Shaping a minibinder against phosphoglycerate mutase

The starting design is a 74-residue minibinder that rests its second and third helices, with nearby loops, against phosphoglycerate mutase from Candidatus Firestonebacteria. All structures and effects on binding described here are computed predictions, not laboratory measurements.

Target sequence: MNYYLFRHGESEANKARCFANYKITPSLTETGKKQAESMHLVMKDLAIERVYVSPYKRARETAAIIFQDRELYIEDNLKEIYVGELDGKSEIDPANWKKYINVVDAWEKGDNSARFEGGESNEEVKARIEKVLARANKECKESAAFVAHSDIFRSFFWLFCENHGKMIQDNYMDKCRVTVVSRETGSSIYRIEAFNATNL

Starting binder sequence: PRLSDANRALARRVLAEMGLADDAEAFLAPIDEAIRILDAGGEPMSLIGDKDELDEDEIRELIEFAESYRRYRR

In silico complex, binder last:
């Protein structure tokens, strides 16, 4: 089965360089809409059984453009990683950024109990991702699309993809890029087939 | 905007002290990108504040920010 992972387009929070969970509800910028329109041209003729979408406005707006004639299935467990006290704060403030990288660097090194203060640990993120995969693997046979966020997808790569260390050097997806992941039926092992692509 | 010539020379010396002299150019481009990001955000940080010249600790902070921001970019 193939899993098509899309980071949402540029949002107002990306432009402002702020963490965005619950304290702000950013929309796509005009650039973000154009990014999604470009990816629509890539995806318009590809057979996708279901499109799962983060409930966040920026992800729903992105999915509506990329998959404009498709039914969208809202999946609450695709929300961005909850950064707790960092929510709504500037990511380019050195103190805030240091708090962020201390947690995500620990997760990359396998310390999944590390957590954002007032936010999530990677163990809690893993549990959410397992629910997303269980739903998609039950409801789809050949393919599914997922429109969500960079941090949740990065945790998916680290926790579930056997080849993440060879495929993702800079540990992020660009806005409206697609990553293709495959799994053999009945396997718990996922493999990155294409990372951060503009075309398929 | 980019790192000034004086601060660039200091950044090369700091990178050499970190054992990264042979890779110095690979770190300088991310620093220039980090400066553009901070300037565009209007952030009055000590890393790029109102100083024409930074000290070694400020340069180390900028190097660390630039590398981690590039690696974990949002």
């Amino acid at each position: 089965m193939n899993y098509y992972l899309f980071r949402h387009g540029e949002s107002e929070a990306n432009k402002a360089r702020c963490f965005a969970n619950y304290k702000i509800t950013p929309s796509l910028t005009e650039t973000g809409k154009k990014q999604a329109e470009s990816m629509h041209l890539v995806m318009k003729d590809l057979a996708i059984e279901r499109v799962y979408v983060s409930p966040y406005k920026r992800a729903r707006e992105t999915a509506a453009i990329i998959f404009q004639d498709r039914e969208l299935y809202i999946e609450d467990n695709l929300k961005e990683i909850y950064v707790g006290e960092l929510d709504g704060k500037s990511e380019i403030d050195p103190a805030n950024w240091k708090k962020y990288i201390n947690v995500v660097d620990a997760w990359e090194k396998g310390d999944n109990s590390a957590r954002f203060e007032g936010g999530e640990s990677n163990e809690e993120v893993k549990a959410r991702i397992e629910k997303v995969l269980a739903r998609a693997n039950k409801e789809c046979k050949e393919s599914a699309a997922f429109v969500a966020h960079s941090d949740i997808f990065r945790s998916f790569f680290w926790l579930f993809c056997e080849n993440h260390g060879k495929m993702i050097q800079d540990n992020y997806m660009d806005k409206c890029r697609v990553t293709v992941v495959s799994r053999e039926t009945g396997s718990s092992i996922y493999r990155i087939e294409a990372f951060n692509a503009t075309n398929l | 905007p980019r790192l000034s010539d004086a601060n660039r020379a200091l950044a090369r010396r700091v990178l050499a002290e970190m054992g990264l002299a042979d890779d110095a150019e690979a770190f300088l481009a991310p620093i220039d990108e980090a400066i553009r990001i901070l300037d565009a955000g209007g952030e009055p940080m000590s890393l790029i504040g109102d100083k024409d010249e930074l000290d070694e600790d400020e340069i180390r902070e900028l190097i660390e920010f630039a590398e981690s921001y590039r690696r974990y970019r949002r």

The binder's I37, L38, F65 and Y69 gather around target I92, while its F65, S68, Y69 and Y72 cover target W97. Binder R71 forms a salt bridge with target E108. Each mutant below carries substitutions in the template, the best binder so far.

What does E43→D do to a binder loop residue that lies against target I92, near the like charge of target D93? The mutant underperforms in silico and cannot be placed reliably on the target. Aspartate keeps the negative charge on a shorter chain, so it may sacrifice packing without relieving repulsion.

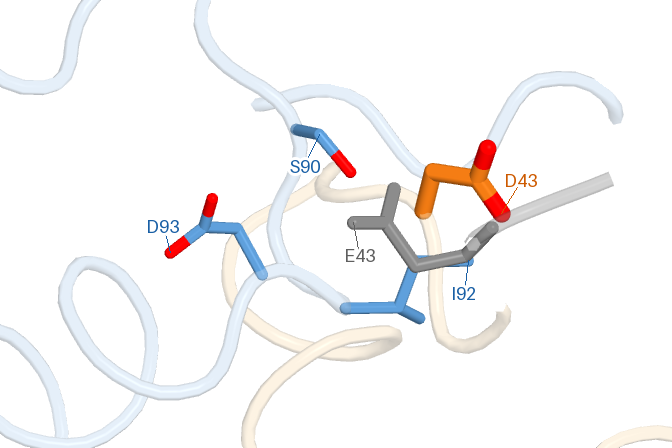
E43→D overlaid on the earlier pose, with the old side chain gray, the new one orange and target S90, I92 and D93 blue. The close-ups each come from a single predicted structure, whose polar contacts are dashed; the text follows the consensus of the predictions, so the two can differ.

How about L38→M, S68→I and R73→Y? Binder L38 contacts target I92, S68 hydrogen-bonds to target W97 and touches target I101, and R73 grazes target Y172. This combination underperforms in silico, with no dependable pose. Isoleucine lacks serine's hydroxyl, one possible cause among the three changes.

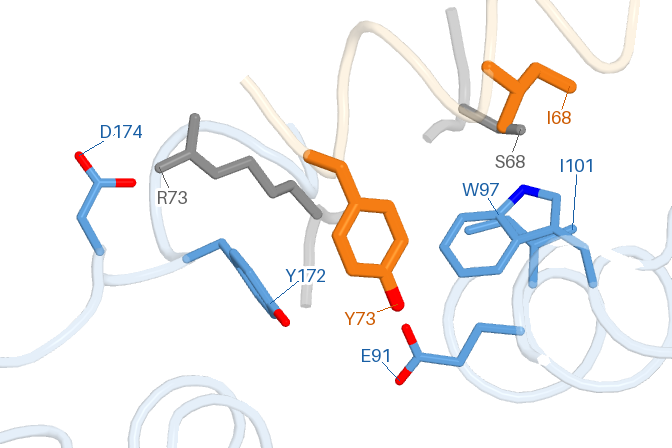
R73→Y and S68→I with target E91, W97, I101, Y172 and D174.

What follows from F65→D, Y69→I and R74→Y? Both binder rings lie against target I92 and W97, Y69 hydrogen-bonds to target R17 and E91, and the R74 backbone bonds to target K175. In silico, the mutant underperforms by a wide margin, and its placement is uncertain. Removing both rings and putting a charge beside nonpolar residues probably disrupts the center of the interface.

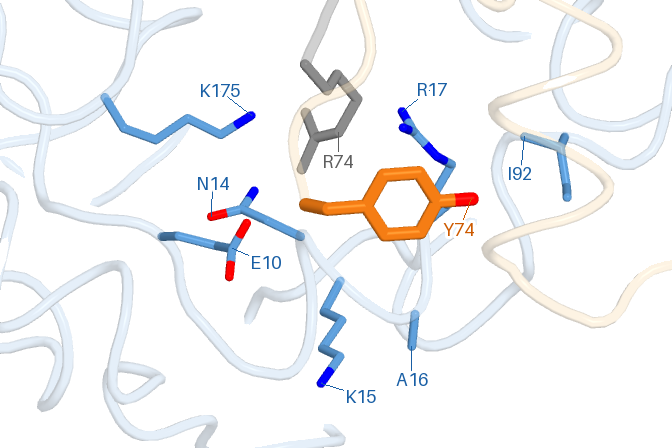
R74→Y overlaid on the earlier pose, with target residues including R17, I92 and K175.

Does R73→L matter, given that this binder arginine only brushes target Y172? The mutant outperforms the start in silico and becomes the template. The leucine merely grazes target R17, but the binder shifts: E33 gains a salt bridge with target R17, A34 meets target I92, and E43 is no longer close to the charge of target D93. The benefit seems to come from this repositioning.

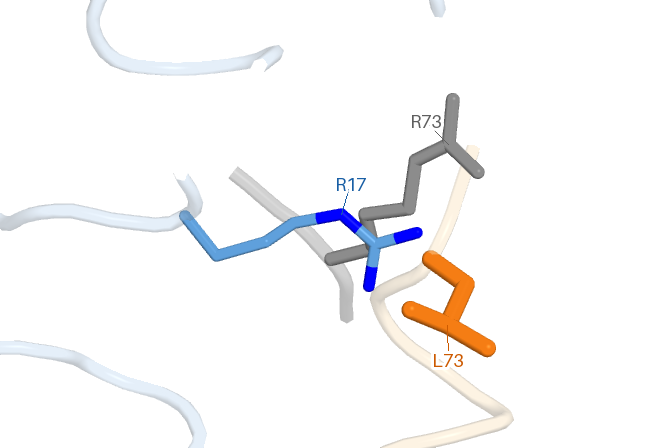
R73→L near target R17, with the old binder overlaid on the new pose.

What happens with A34→K, L38→H and R74→V? Binder A34 and L38 sit against target I92, L38 also meets target D93, and R74 skims target D174. The result heavily underperforms the template in silico, without a trustworthy pose. Lysine and histidine may be too polar or awkwardly shaped for the surface around target I92.

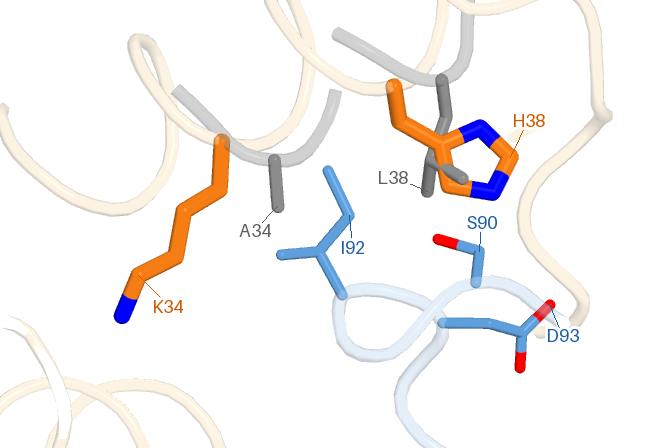
L38→H and A34→K with target S90, I92 and D93.

How do M45→K, L62→I and Y72→V fare? Binder M45 rests on target P94, which L62 lightly touches, and Y72 contacts target W97 and Y172. Together they underperform in silico. The valine keeps both partners and adds target Y100, but binder positions 45 and 62 disengage, and a shifted pose loses the salt bridge to target R17. Those losses plausibly outweigh the contacts gained.

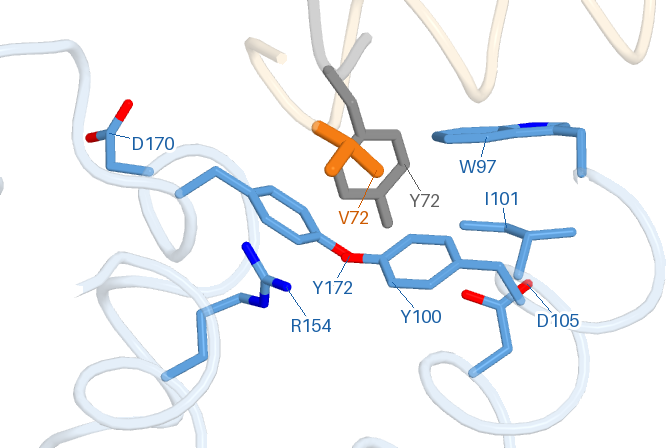
Y72→V with target residues including W97, Y100 and Y172.

What comes of L28→F, M45→L and Y69→F? Binder L28 has no stable target partner, M45 touches target P94, and Y69 hydrogen-bonds to target R17 and E91. The mutant underperforms in silico. L45 still meets target P94, and F69 still fits against target I92 and W97, but the tyrosine's hydrogen bonds disappear. The missing hydroxyl is a likely cause, though binder S46 also loses a backbone bond to target D93.

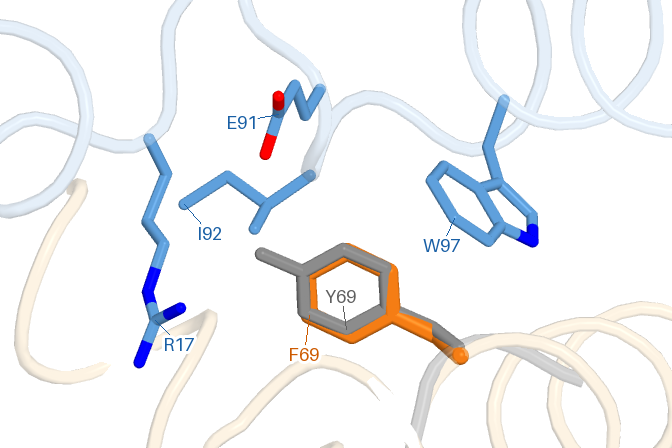
Y69→F with target R17, E91, I92 and W97.

And P44→Y, Y69→W and R71→V? Binder P44 and R71 make only glancing contact with target D93 and Y172, respectively, while Y69 sits among target E91, I92 and W97. This set underperforms badly in silico, and no reliable pose emerges. Tryptophan is bulkier than tyrosine and lacks its hydroxyl, so it may fit poorly, although the other substitutions could contribute.

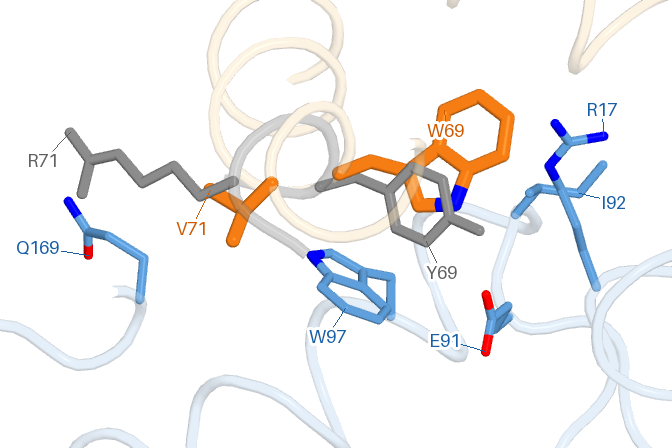
Y69→W and R71→V with target R17, E91, I92, W97 and Q169.

What does F65→M do alone, replacing a binder ring that touches target I92, P94 and W97? It underperforms the template in silico. Methionine retains target P94 and W97 but misses I92. New contacts from binder S46, L47 and S68 apparently do not compensate for the ring's broader coverage.

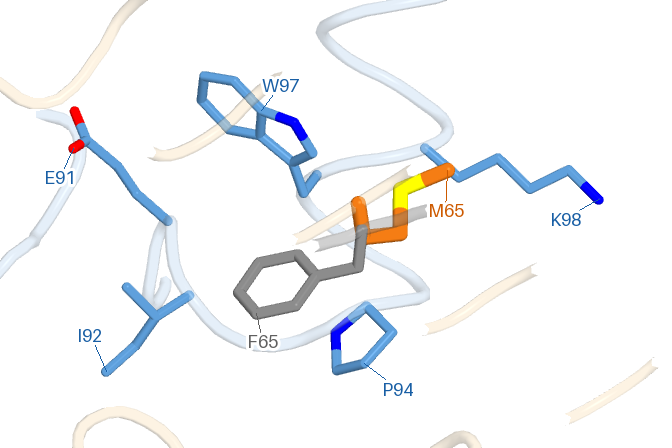
F65→M with target E91, I92, P94, W97 and K98.

Where do E33→L, L62→M and Y72→M lead? Binder E33 pairs with target R17, L62 brushes target P94, and Y72 leans on target W97 and Y172. In silico, the mutant underperforms. M72 adds contacts with target Y100 and I101, but the salt bridge is gone, and the binder shifts, losing some packing on target I92, D93 and P94. That exchange appears unfavorable.

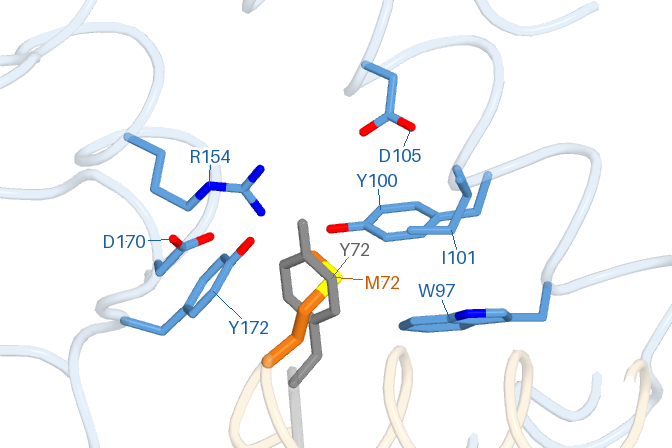
Y72→M with target residues including W97, Y100, I101 and Y172.

What is the effect of M45→R, E61→D and Y69→H? Binder M45 contacts target P94, E61 just reaches target K98, and Y69 bonds to target R17 and E91. The mutant greatly underperforms in silico, leaving its position unresolved. Histidine may lack tyrosine's reach, and a charged arginine may be a poor partner for proline.

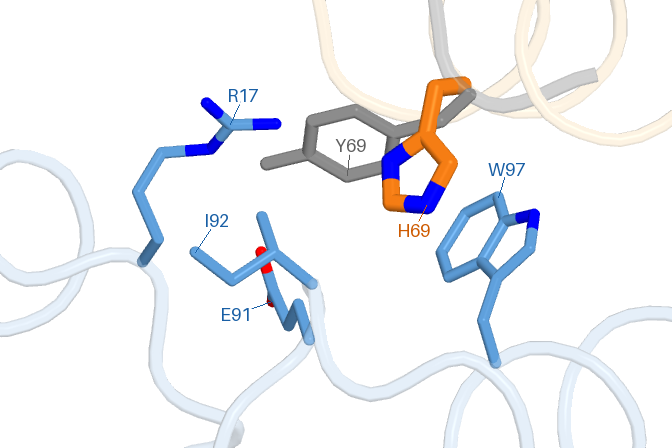
Y69→H with target R17, E91, I92 and W97.

How does the binder respond to P30→F, G41→R and F65→M? Its P30 and G41 have no consistent target contacts, while F65 covers target I92, P94 and W97. The mutant outperforms the template in silico, and all three substitutions carry forward. F30 reaches target I92, R41 hydrogen-bonds to the backbone of target G88, and M65 touches target P94 and W97. Since F65→M alone underperforms, the gain probably depends on one or both of its companions.

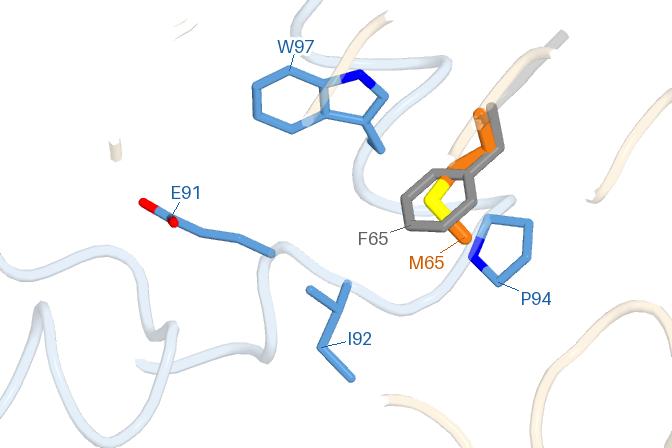
F65→M with target E91, I92, P94 and W97.

What about L28→F, A66→F and E67→L, all at binder positions without lasting target contact? This mutant outperforms in silico and takes over as the template. The new side chains do not engage the target either, yet binder R41 gains hydrogen bonds to target S90 and the target A16 backbone, and binder E43 also bonds to target S90. Direct contacts do not explain the gain; altered packing within the binder might.

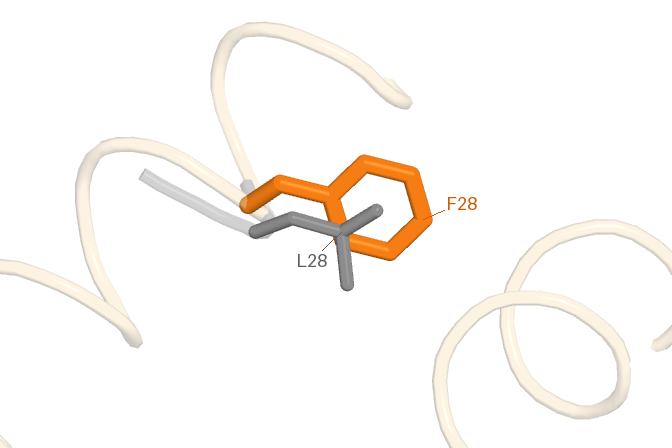
L28→F, with no target residue close enough to be drawn.

How does S46→G play out in the binder loop, where the serine hydrogen-bonds to target D93 and the backbone of target A95? The substitution underperforms in silico. Glycine holds no steady contact, and nearby binder residues lose their bonds to target S90 and some packing on target P94. Serine probably anchors this loop, whereas glycine removes the hydroxyl and adds flexibility.

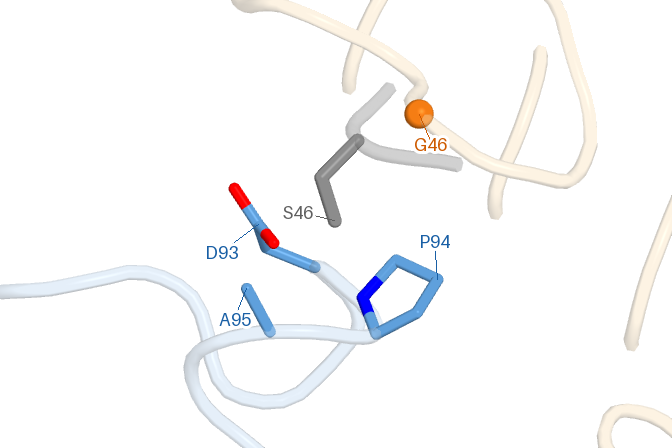
S46→G with target D93, P94 and A95.

What do L38→Q, Y69→F and L73→R bring? Binder L38 contacts target I92 and D93, and Y69 bonds to target E91. Binder L73 now lies against target Y172 and D174, with backbone bonds to target R7 and K175. The mutant underperforms the template in silico. Q38 trades its packing for a bond to target S90, F69 packs without hydrogen bonding, and R73 only skims target R7 and Y172. Any of these losses could be responsible.

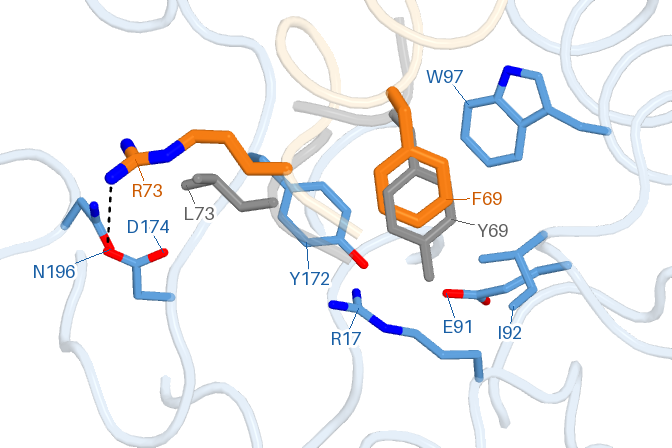
L73→R and Y69→F with target residues including E91, W97, Y172 and D174.

The best design therefore combines L28→F, P30→F, G41→R, F65→M, A66→F, E67→L and R73→L. It far outperforms the starting design in silico, and its interface is predicted with confidence.

Final binder sequence: PRLSDANRALARRVLAEMGLADDAEAFFAFIDEAIRILDARGEPMSLIGDKDELDEDEIRELIEMFLSYRRYLR

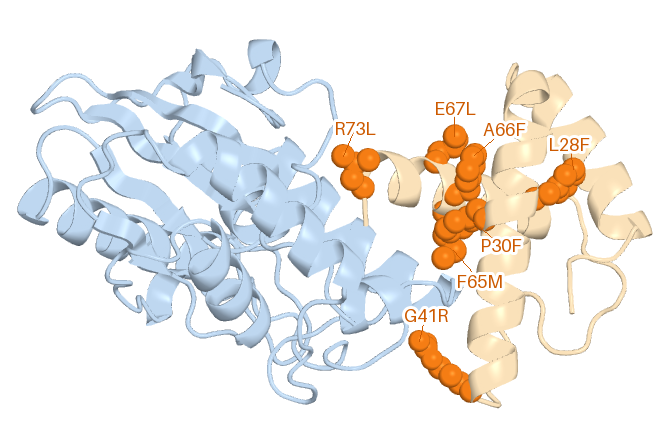
The final complex, with the target pale blue, the binder pale orange and side chains that differ from the start shown as orange spheres.

Against this target, the predictions favor largely nonpolar cover over its I92, P94 and W97. Binder A34, I37 and L38 cover the isoleucine, M45, L47 and L62 meet the proline, and S68, Y69 and Y72 line the tryptophan. Binder position 65 spans all three and suits a large hydrophobic side chain, with methionine succeeding only alongside other changes. Tyrosine is favored at binder positions 69 and 72, where it both packs and hydrogen-bonds, to target E91 and D105 respectively. Every mutant replacing either underperforms, though none isolates the replacement.

Around that center, the predictions favor matched polar partners: binder S46 for target D93 and A95, and binder R41 and E43 for target S90. Salt bridges join binder E33 to target R17, E61 to target K98, R71 to target E108, and R74 to target E91 and D151. Leucine is preferred over arginine at binder position 73. The predictions argue against aspartate at binder position 43 and glycine at 46 and, more tentatively, against charged or polar side chains at 34, 38, 45 and 65.